# Designing a minibinder for a DUF1508 domain-containing protein

A phenylalanine lies exposed on a strand of the target, a DUF1508 domain-containing protein from Stappiaceae, sharing the site with tyrosines and arginines. An 88-residue helical minibinder meets this surface with its first two helices. All structures and binding outcomes here are computed estimates, and none has been measured.

Target sequence: MKTTWKRTSPDRDNDGTATTNALPGISARVYLENGGRHWYWFVNGKAAISRGQEDTKDGAKAAVEAEFERIAAER

Starting binder: MKIKLNKDEKQDLAELARDVLEGVKAGKADKLDVQLLINYILFIFERKGKAGEEEIKAVEQLEEAFEESPEKFRKELEEFFKRFGFLD

Predicted complex (target, then binder):
């Protein structure tokens, strides 16, 4: 499984978007909380699937990738 | 029911809602911004222990409204914020 990460906006380092070729129609986002304390992550299909928070950007990205693997394994 | 928000939650919610509504007004509603707002609302409900069936259904109705039209989404988002006490 190969995960592609992009900035959601070119002007922002506090926001990223992910997709994977293994899961058409599924995407994810990481976002830095106002106040800078936590990184939120979200995984969506047609509707919201799962979400959480991590202390670091890399932690949130890892959670997204683990969630992608979980969803792929269930298919 | 009314949801008590702290200062940071109010600021984040206001910024996310503003981004979505500005896109709607410009005719350039961005689904990624809507998804961010929706997921943040759901995260608040979960953090506050208020993610019940009624709350989840209300969020699903917002998602459906966006698929119908940006104007319906704007109207329903305003009613949603009023219902849950997100307006301040």
């Amino acid at each position: 499984m190969k995960t592609t990460w992009k900035r959601t906006s070119p002007d922002r380092d506090n926001d990223g978007t992910a997709t994977t070729n293994a899961l058409p129609g599924i995407s994810a986002r990481v976002y830095l909380e106002n106040g800078g304390r936590h990184w939120y992550w979200f995984v969506n299909g047609k509707a919201a699937i799962s979400r959480g928070q991590e202390d670091t950007k890399d932690g949130a990205k890892a959670a997204v990738e683990a969630e992608f693997e979980r969803i792929a394994a269930e298919r | 029911m009314k949801i008590k928000l702290n200062k940071d939650e109010k600021q984040d919610l206001a910024e996310l809602a503003r981004d979505v509504l500005e896109g709607v007004k410009a005719g350039k509603a961005d689904k990624l911004d809507v998804q961010l707002l929706i997921n943040y609302i759901l995260f608040i409900f979960e953090r506050k222990g208020k993610a019940g069936e009624e709350e989840i259904k209300a969020v699903e109705q917002l998602e459906e409204a966006f698929e119908e039209s940006p104007e319906k989404f704007r109207k329903e988002l305003e009613e949603f914020f009023k219902r849950f006490g997100f307006l301040d």

Mutations are always in the binder. Each variant is made from, and compared with, the template, meaning the best design so far.

## 1. Asp8→Asn/Gln11→His/Asn39→Tyr

In helix 1, Asp8 grazes target Asn34 and Gln11 hydrogen-bonds to it. In helix 2, Asn39 rests on target Phe42 and hydrogen-bonds to target Asn44. Does predicted binding survive these mutations intact?

Result: No, it weakens, and the starting design remains the template. No reliable pose emerges. Tyrosine may be too bulky at position 39, but its effect is not isolated.

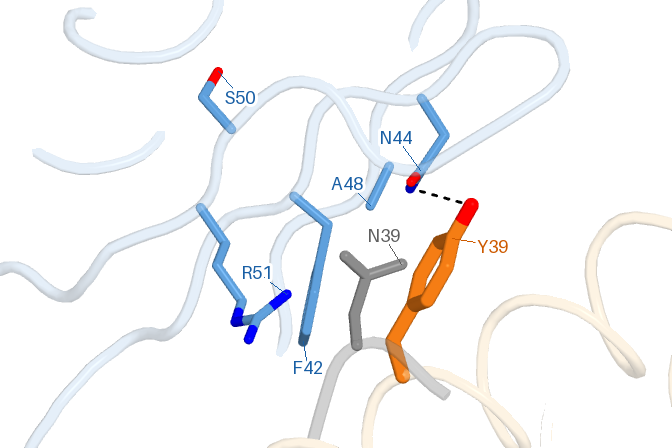
Asn39→Tyr near target Phe42, Asn44 and Arg51, with the old side chain gray, the new one orange and target residues blue. Here and below, any dashes link polar atoms that lie close in one sampled model; only those that persist from model to model count as bonds in the text.

## 2. Asp12→Thr/Glu60→Ala

Asp12 in helix 1 hydrogen-bonds to the backbone of target Asn34 but sits near the similarly charged target Glu33. Glu60 in helix 3 has no lasting target contact. Is predicted binding enhanced by this variant?

Result: Yes, enhanced, and it becomes the template. Thr12 keeps the backbone bond and lies against target Glu33. Relief of charge repulsion is a plausible reason, although Ala60 could contribute.

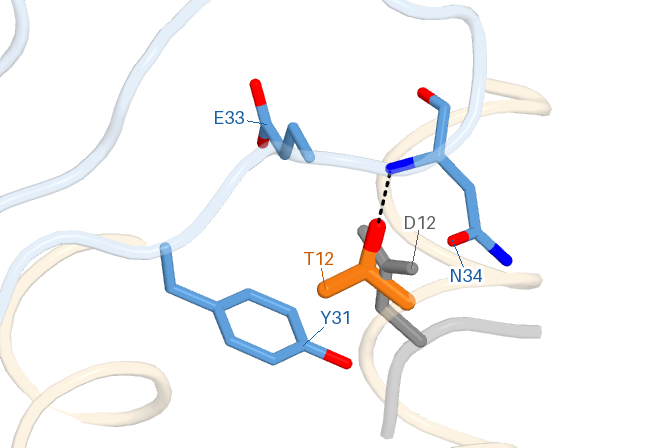
Asp12→Thr beside target Tyr31, Glu33 and Asn34.

## 3. Leu36→Met/Leu42→Ala/Arg47→Val

Along helix 2, Leu36 nestles among target Arg29, Tyr31, Tyr40 and Phe42, and Leu42 leans on target Arg51. Arg47 forms a salt bridge with target Glu33 and a hydrogen bond with target Gln53. What are these mutations likely to do to binding?

Result: Likely diminish it greatly, so the template stays. The binder cannot be placed with confidence. Shortening positions 42 and 47 probably sacrifices packing and polar bonds together, and methionine may fit differently from leucine.

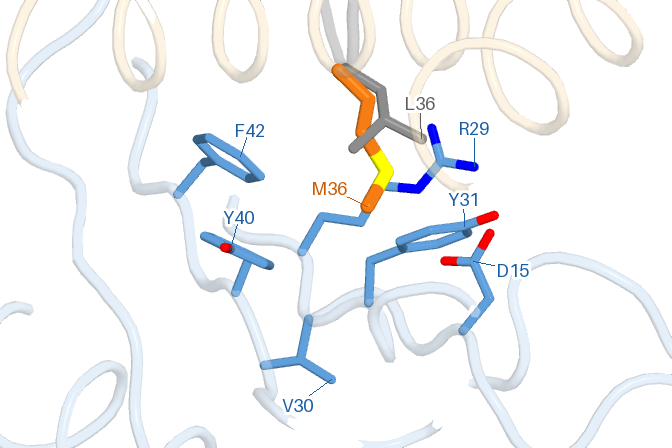
Leu36→Met among target Arg29, Tyr31, Tyr40 and Phe42.

## 4. Asp8→Asn/Asp19→Glu/Tyr40→Met

Asp8 now touches target Asn34 and pairs with target Arg37, while Asp19 in helix 1 has no steady partner. Binder Tyr40 in helix 2 contacts target Glu33 and Tyr40. Does modelled binding survive this variant intact?

Result: Yes, intact, with no clear gain, and the template is kept. Asn8 hydrogen-bonds to target Glu33, Glu19 forms a salt bridge with target Arg12, and Met40 lies on target Tyr40 and Phe42. Losses, including binder Glu15's bond to target Tyr31, may offset these contacts.

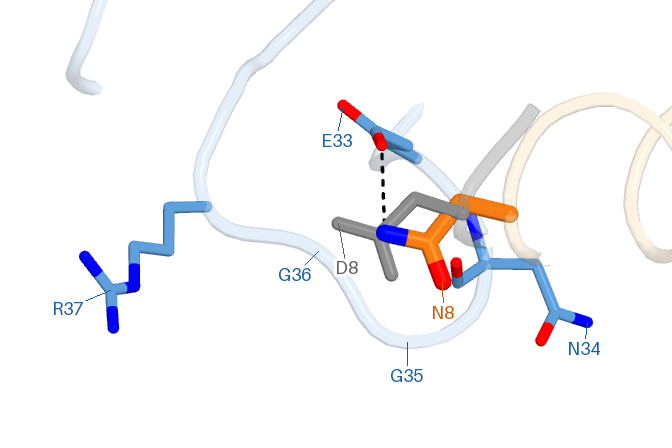
Asp8→Asn beside target Glu33, Asn34 and Arg37.

## 5. Leu16→Ala/Asp19→Pro/Leu36→Ser

Leu16 in helix 1 rests on target Tyr31, Asp19 lacks a steady partner, and Leu36 sits against the target's aromatic rings and Arg29. Is computed binding enhanced by this variant?

Result: No, essentially unaltered, and the template stands. Ala16 and Pro19 make no lasting contact, while Ser36 hydrogen-bonds to target Arg29 and still touches target Phe42. New packing by binder Gln35 on target Phe42 and Asn44 may help compensate for the missing leucines.

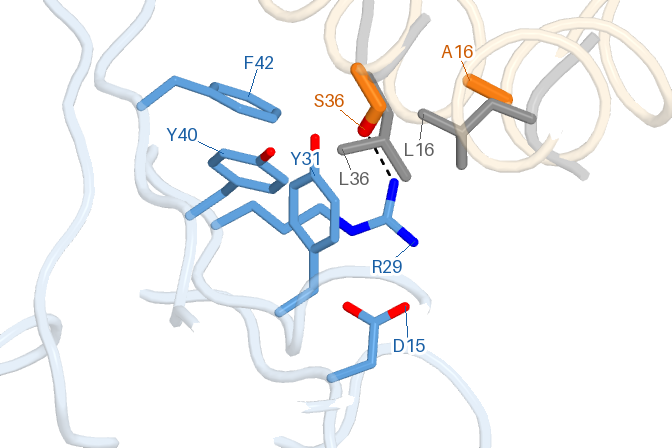
Leu36→Ser and Leu16→Ala near target Arg29, Tyr31 and Phe42.

## 6. Glu15→Asp/Leu36→Lys/Leu42→Phe

Glu15 in helix 1 pairs with target Arg12 and hydrogen-bonds to target Tyr31. Leu36 meets the target's aromatic patch and Arg29, and Leu42 meets target Arg51. What is this variant likely to do to binding?

Result: Likely diminish it, and the variant is dropped. With no dependable pose, the cause is uncertain. Lysine would bring a positive charge near target Arg29, and the shorter Asp15 may fall short of its partners.

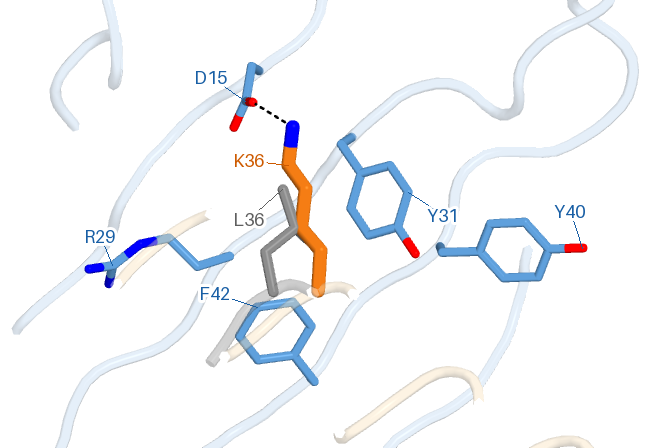
Leu36→Lys among target Arg29, Tyr31, Tyr40 and Phe42.

## 7. Asn39→Asp

Asn39 touches target Phe42, hydrogen-bonds to target Asn44 and makes a backbone hydrogen bond with target Tyr40. Does predicted binding survive Asn39→Asp intact?

Result: No, it weakens, so the template is unchanged. Asp39 still meets target Phe42 and Asn44, but the backbone bonds from binder positions 39 and 40 to target Tyr40 disappear. In this template, the added charge may subtly disturb how the helix sits.

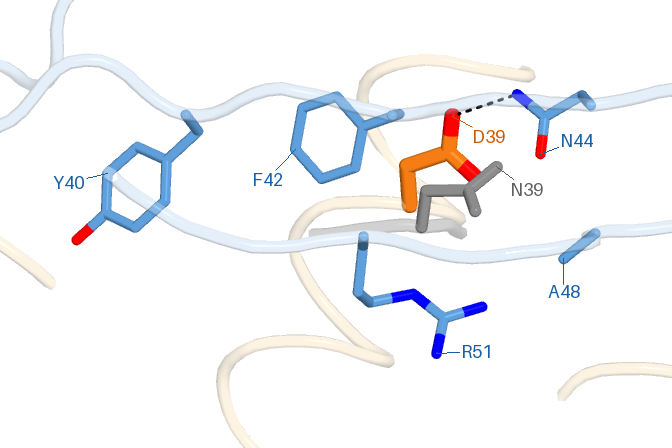
Asn39→Asp near target Tyr40, Phe42 and Asn44.

## 8. Thr12→Ala/Leu16→Phe/Tyr40→Trp

Thr12 holds the target loop at Glu33 and Asn34, Leu16 touches target Tyr31, and binder Tyr40 engages target Glu33 and Tyr40. Is modelled binding enhanced by these mutations?

Result: No, diminished, and they are discarded. Phe16 and Trp40 still reach target Tyr31 and Tyr40 respectively, but the binder shifts, and its positions 8, 11 and 12 let go of target Asn34. Larger rings, the missing threonine hydroxyl, or both could be responsible.

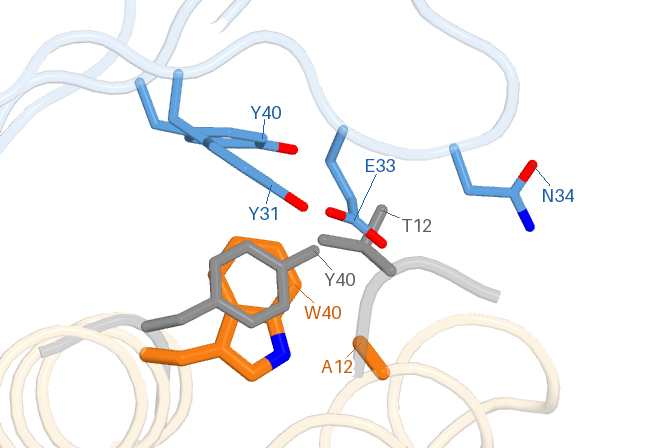
Tyr40→Trp and Thr12→Ala near target Tyr31, Glu33, Asn34 and Tyr40.

## 9. Leu42→Val

Binder Leu42 lies against target Arg51. What's Leu42→Val likely to do to binding?

Result: Likely nothing, and the template keeps leucine. Valine still reaches target Arg51, although binder Asn39 loses its bond to target Asn44. A smaller branched hydrophobic side chain seems sufficient beside the long arginine.

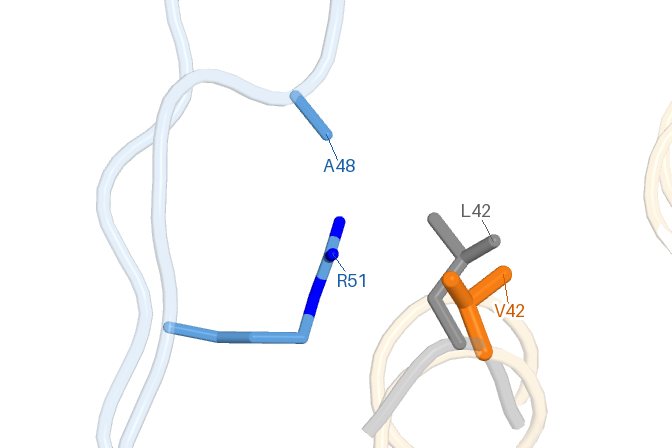
Leu42→Val beside target Ala48 and Arg51.

## 10. Asn39→Asp/Glu78→Gln

Asn39 contacts target Tyr40, Phe42 and Asn44, whereas Glu78 in helix 4 has no regular target partner. Does computed binding survive this pair intact?

Result: No, it weakens, and the template stays. Asp39 retains target Phe42 and Asn44, and Gln78 gains no contact. The backbone bonds to target Tyr40 vanish again, as does binder Glu15's bond to target Tyr31. The resemblance to variant 7 points to Asp39.

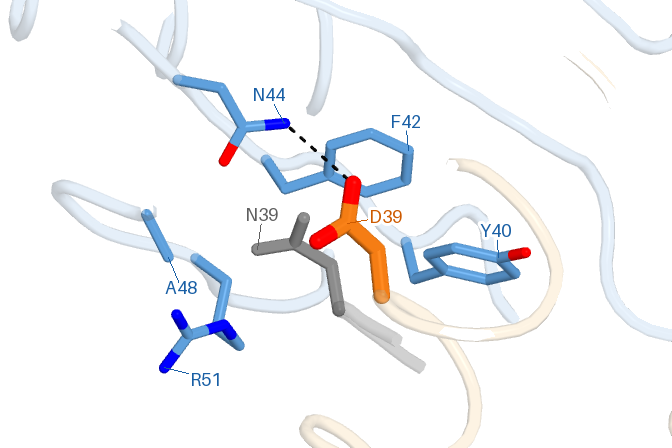
Asn39→Asp with target Tyr40, Phe42, Asn44 and Arg51.

## 11. Asp8→Asn/Leu16→Ile/Asn39→Asp

Asp8 meets target Asn34 and Arg37, Leu16 meets target Tyr31, and Asn39 meets target Tyr40, Phe42 and Asn44. Is predicted binding enhanced by this combination?

Result: Yes, enhanced, and all three mutations enter the template. Asn8 hydrogen-bonds to target Glu33, Ile16 stays on target Tyr31, and Asp39 holds target Phe42 and Asn44. Binder Thr12, Glu15 and Gln35 gain packing against target Tyr31, Asn34 and Asn44 respectively. Since Asp39 alone is unfavorable, the helix 1 mutations probably outweigh or remove its cost, though neither can be credited separately.

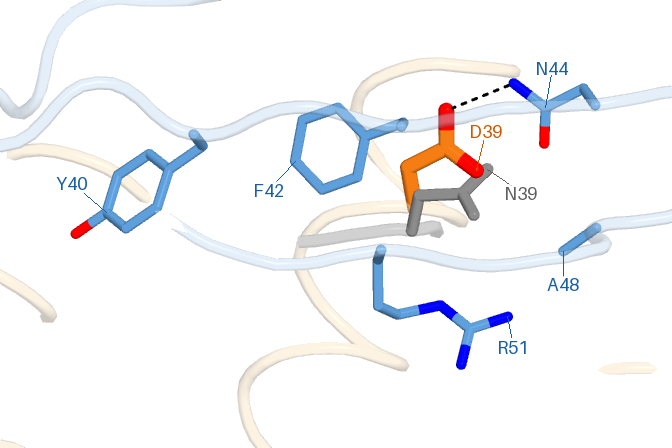
Asn39→Asp amid target Tyr40, Phe42, Asn44 and Ala48.

## 12. Asn8→Gln/Gln35→Tyr/Arg47→Leu

Asn8 hydrogen-bonds to target Glu33, Gln35 in helix 2 rests on target Asn44, and Arg47 hydrogen-bonds to target Gln53. What are these mutations likely to do to binding?

Result: Likely diminish it sharply, so none is kept. Gln8 only brushes target Glu33 and Gly36, and neither Tyr35 nor Leu47 finds a steady partner. Losing polar side-chain contacts on both helices at once may explain the large drop.

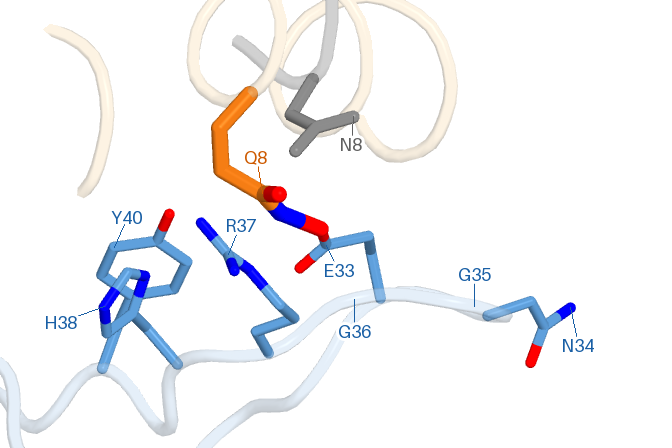
Asn8→Gln near target Glu33, Asn34 and Gly36.

## 13. Ile44→His

Ile44 belongs to helix 2 but makes no sustained contact with the target. Does predicted binding survive Ile44→His intact?

Result: Yes, and it improves, giving a new template. His44 makes no sustained contact either. Elsewhere, binder Asp33 gains a salt bridge with target Arg29, and Asn8 moves its hydrogen bond from target Glu33 to the backbone of target Gly35. The effect appears indirect, and the contacts do not show how histidine produces it.

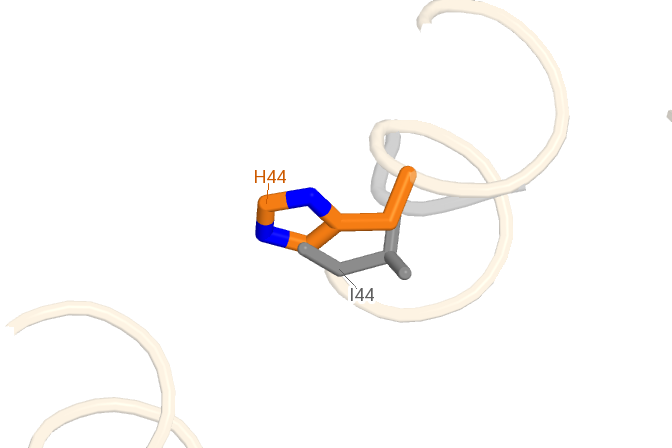
Ile44→His, with no target residue near enough to be drawn.

## 14. Gln35→Leu/Asp39→Tyr/Tyr40→Val

Gln35 and Asp39 both hydrogen-bond to target Asn44, and Asp39 also touches target Phe42. Binder Tyr40 leans on and hydrogen-bonds to target Tyr40. Is modelled binding enhanced by this variant?

Result: No, greatly diminished, and the template holds. No trustworthy pose is found, as in variant 1, which also carries Tyr39. Crowding there is plausible, but the side chains of Leu35 and Val40 also cannot make the former hydrogen bonds.

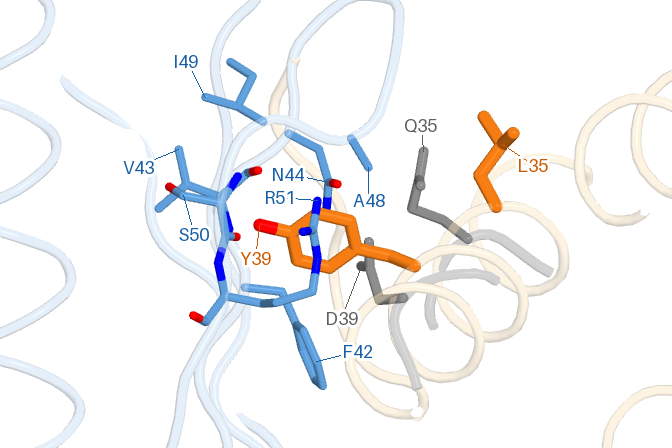
Asp39→Tyr and Gln35→Leu, overlaid on the template's pose, near target Phe42, Asn44 and Arg51.

## 15. Tyr40→Met

Binder Tyr40 meets target Tyr40 through both packing and a hydrogen bond. What's Tyr40→Met alone likely to do to binding?

Result: Likely enhance it, and Met40 joins the template. It gives up the hydrogen bond but spans target Tyr40 and Phe42. Its flexible, sulfur-containing side chain probably molds well to these rings. In variant 4, the accompanying mutations or the older template may have masked this benefit.

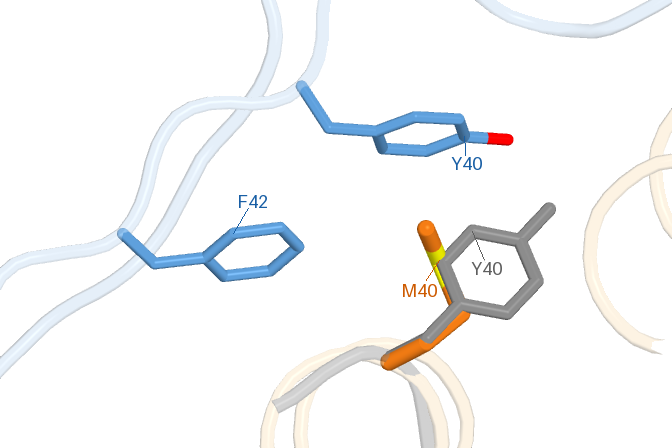
Tyr40→Met against target Tyr40 and Phe42.

## 16. Met1→Asn/Lys10→Arg/Asp19→Glu

Met1 at the chain's start and Lys10 in helix 1 lack stable target contacts, and Asp19 only skims target Arg12. Does computed binding survive these mutations intact?

Result: Yes, and it improves, so all three are carried forward. Glu19 forms a salt bridge with target Arg12, while binder Asn1 and Arg10 remain unengaged. Glutamate's extra reach is the likeliest explanation, though it is not isolated, and the same bridge accompanies no net gain in variant 4.

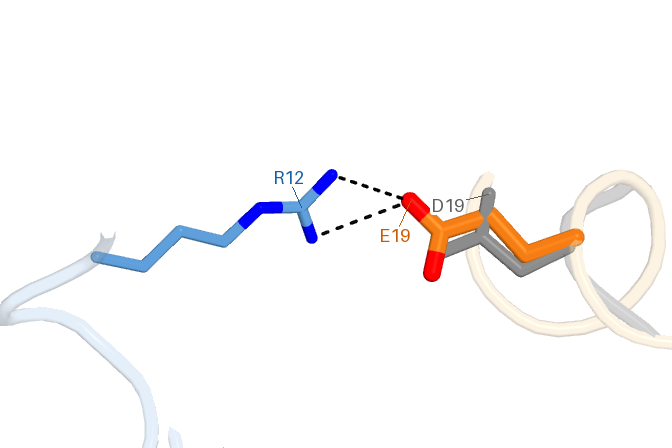
Asp19→Glu beside target Arg12.

## 17. Arg47→Lys/Lys50→Ala/Glu63→Ile

In this template, Arg47 in helix 2, Lys50 in a loop and Glu63 in helix 3 all lack persistent target contacts. Is predicted binding enhanced by this variant?

Result: No, diminished, and the template is retained. Lys47 just grazes target Gln53, Ala50 and Ile63 find no partner, and binder Thr12 loses its packing against target Asn34. These small changes do not clearly explain the decline.

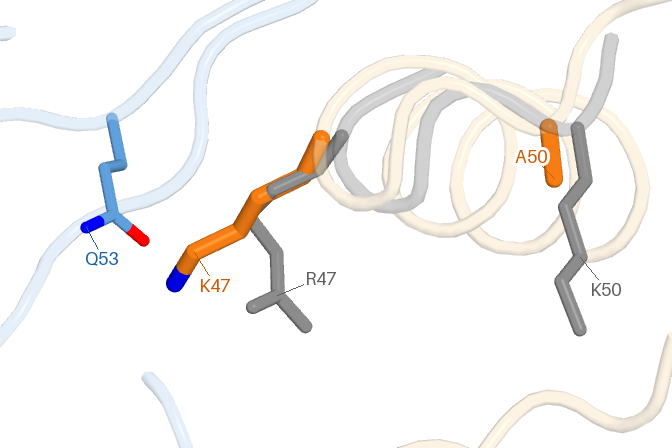
Arg47→Lys and Lys50→Ala with target Gln53.

## Which design is best overall?

Variant 16 is best, with a confidently modelled interface and predicted binding far better than at the start. It carries Met1→Asn/Asp8→Asn/Lys10→Arg/Asp12→Thr/Leu16→Ile/Asp19→Glu/Asn39→Asp/Tyr40→Met/Ile44→His/Glu60→Ala.

Final binder: NKIKLNKNERQTLAEIAREVLEGVKAGKADKLDVQLLIDMILFHFERKGKAGEEEIKAVAQLEEAFEESPEKFRKELEEFFKRFGFLD

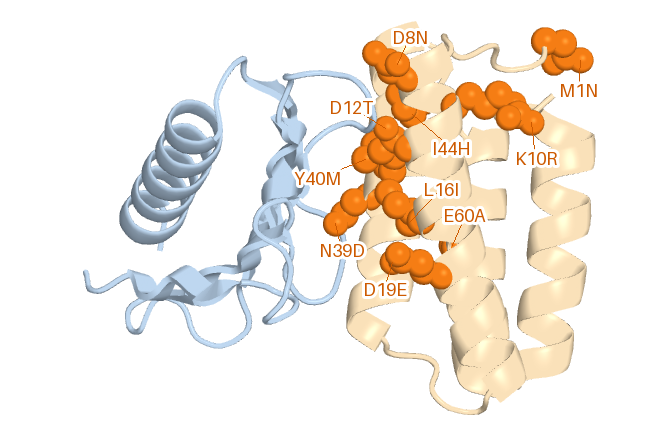
The final complex, with the target pale blue, the binder pale orange and side chains that differ from the start as orange spheres.

## What does this target want from a binder?

The predictions favor medium-sized hydrophobic side chains over the target's Tyr31, Tyr40 and Phe42, supplied by binder Ile16, Leu36 and Met40. Smaller residues at 16 and 36 are tolerated in one combination. Binder Phe43, never mutated, covers target Tyr40 and Arg51 through Gln53, while leucine or valine at binder position 42 suits target Arg51.

Around this core, they favor small neutral polar residues, Asn8 and Thr12, against the target's Glu33–Asn34 loop, and Gln35 and Asp39 against target Asn44. Aspartate at 39 appears in an improvement only alongside Asn8 and Ile16. Acidic binder residues Glu19, Asp33 and Glu46 pair with target Arg12, Arg29 and Arg51 respectively, and binder His44 is favored without a steady contact.

The predictions lean against tyrosine at binder position 39, lysine or methionine at 36, tryptophan or valine at 40, and replacing Gln35 or Arg47. Each of these cautions comes from variants with several mutations, so none is established on its own.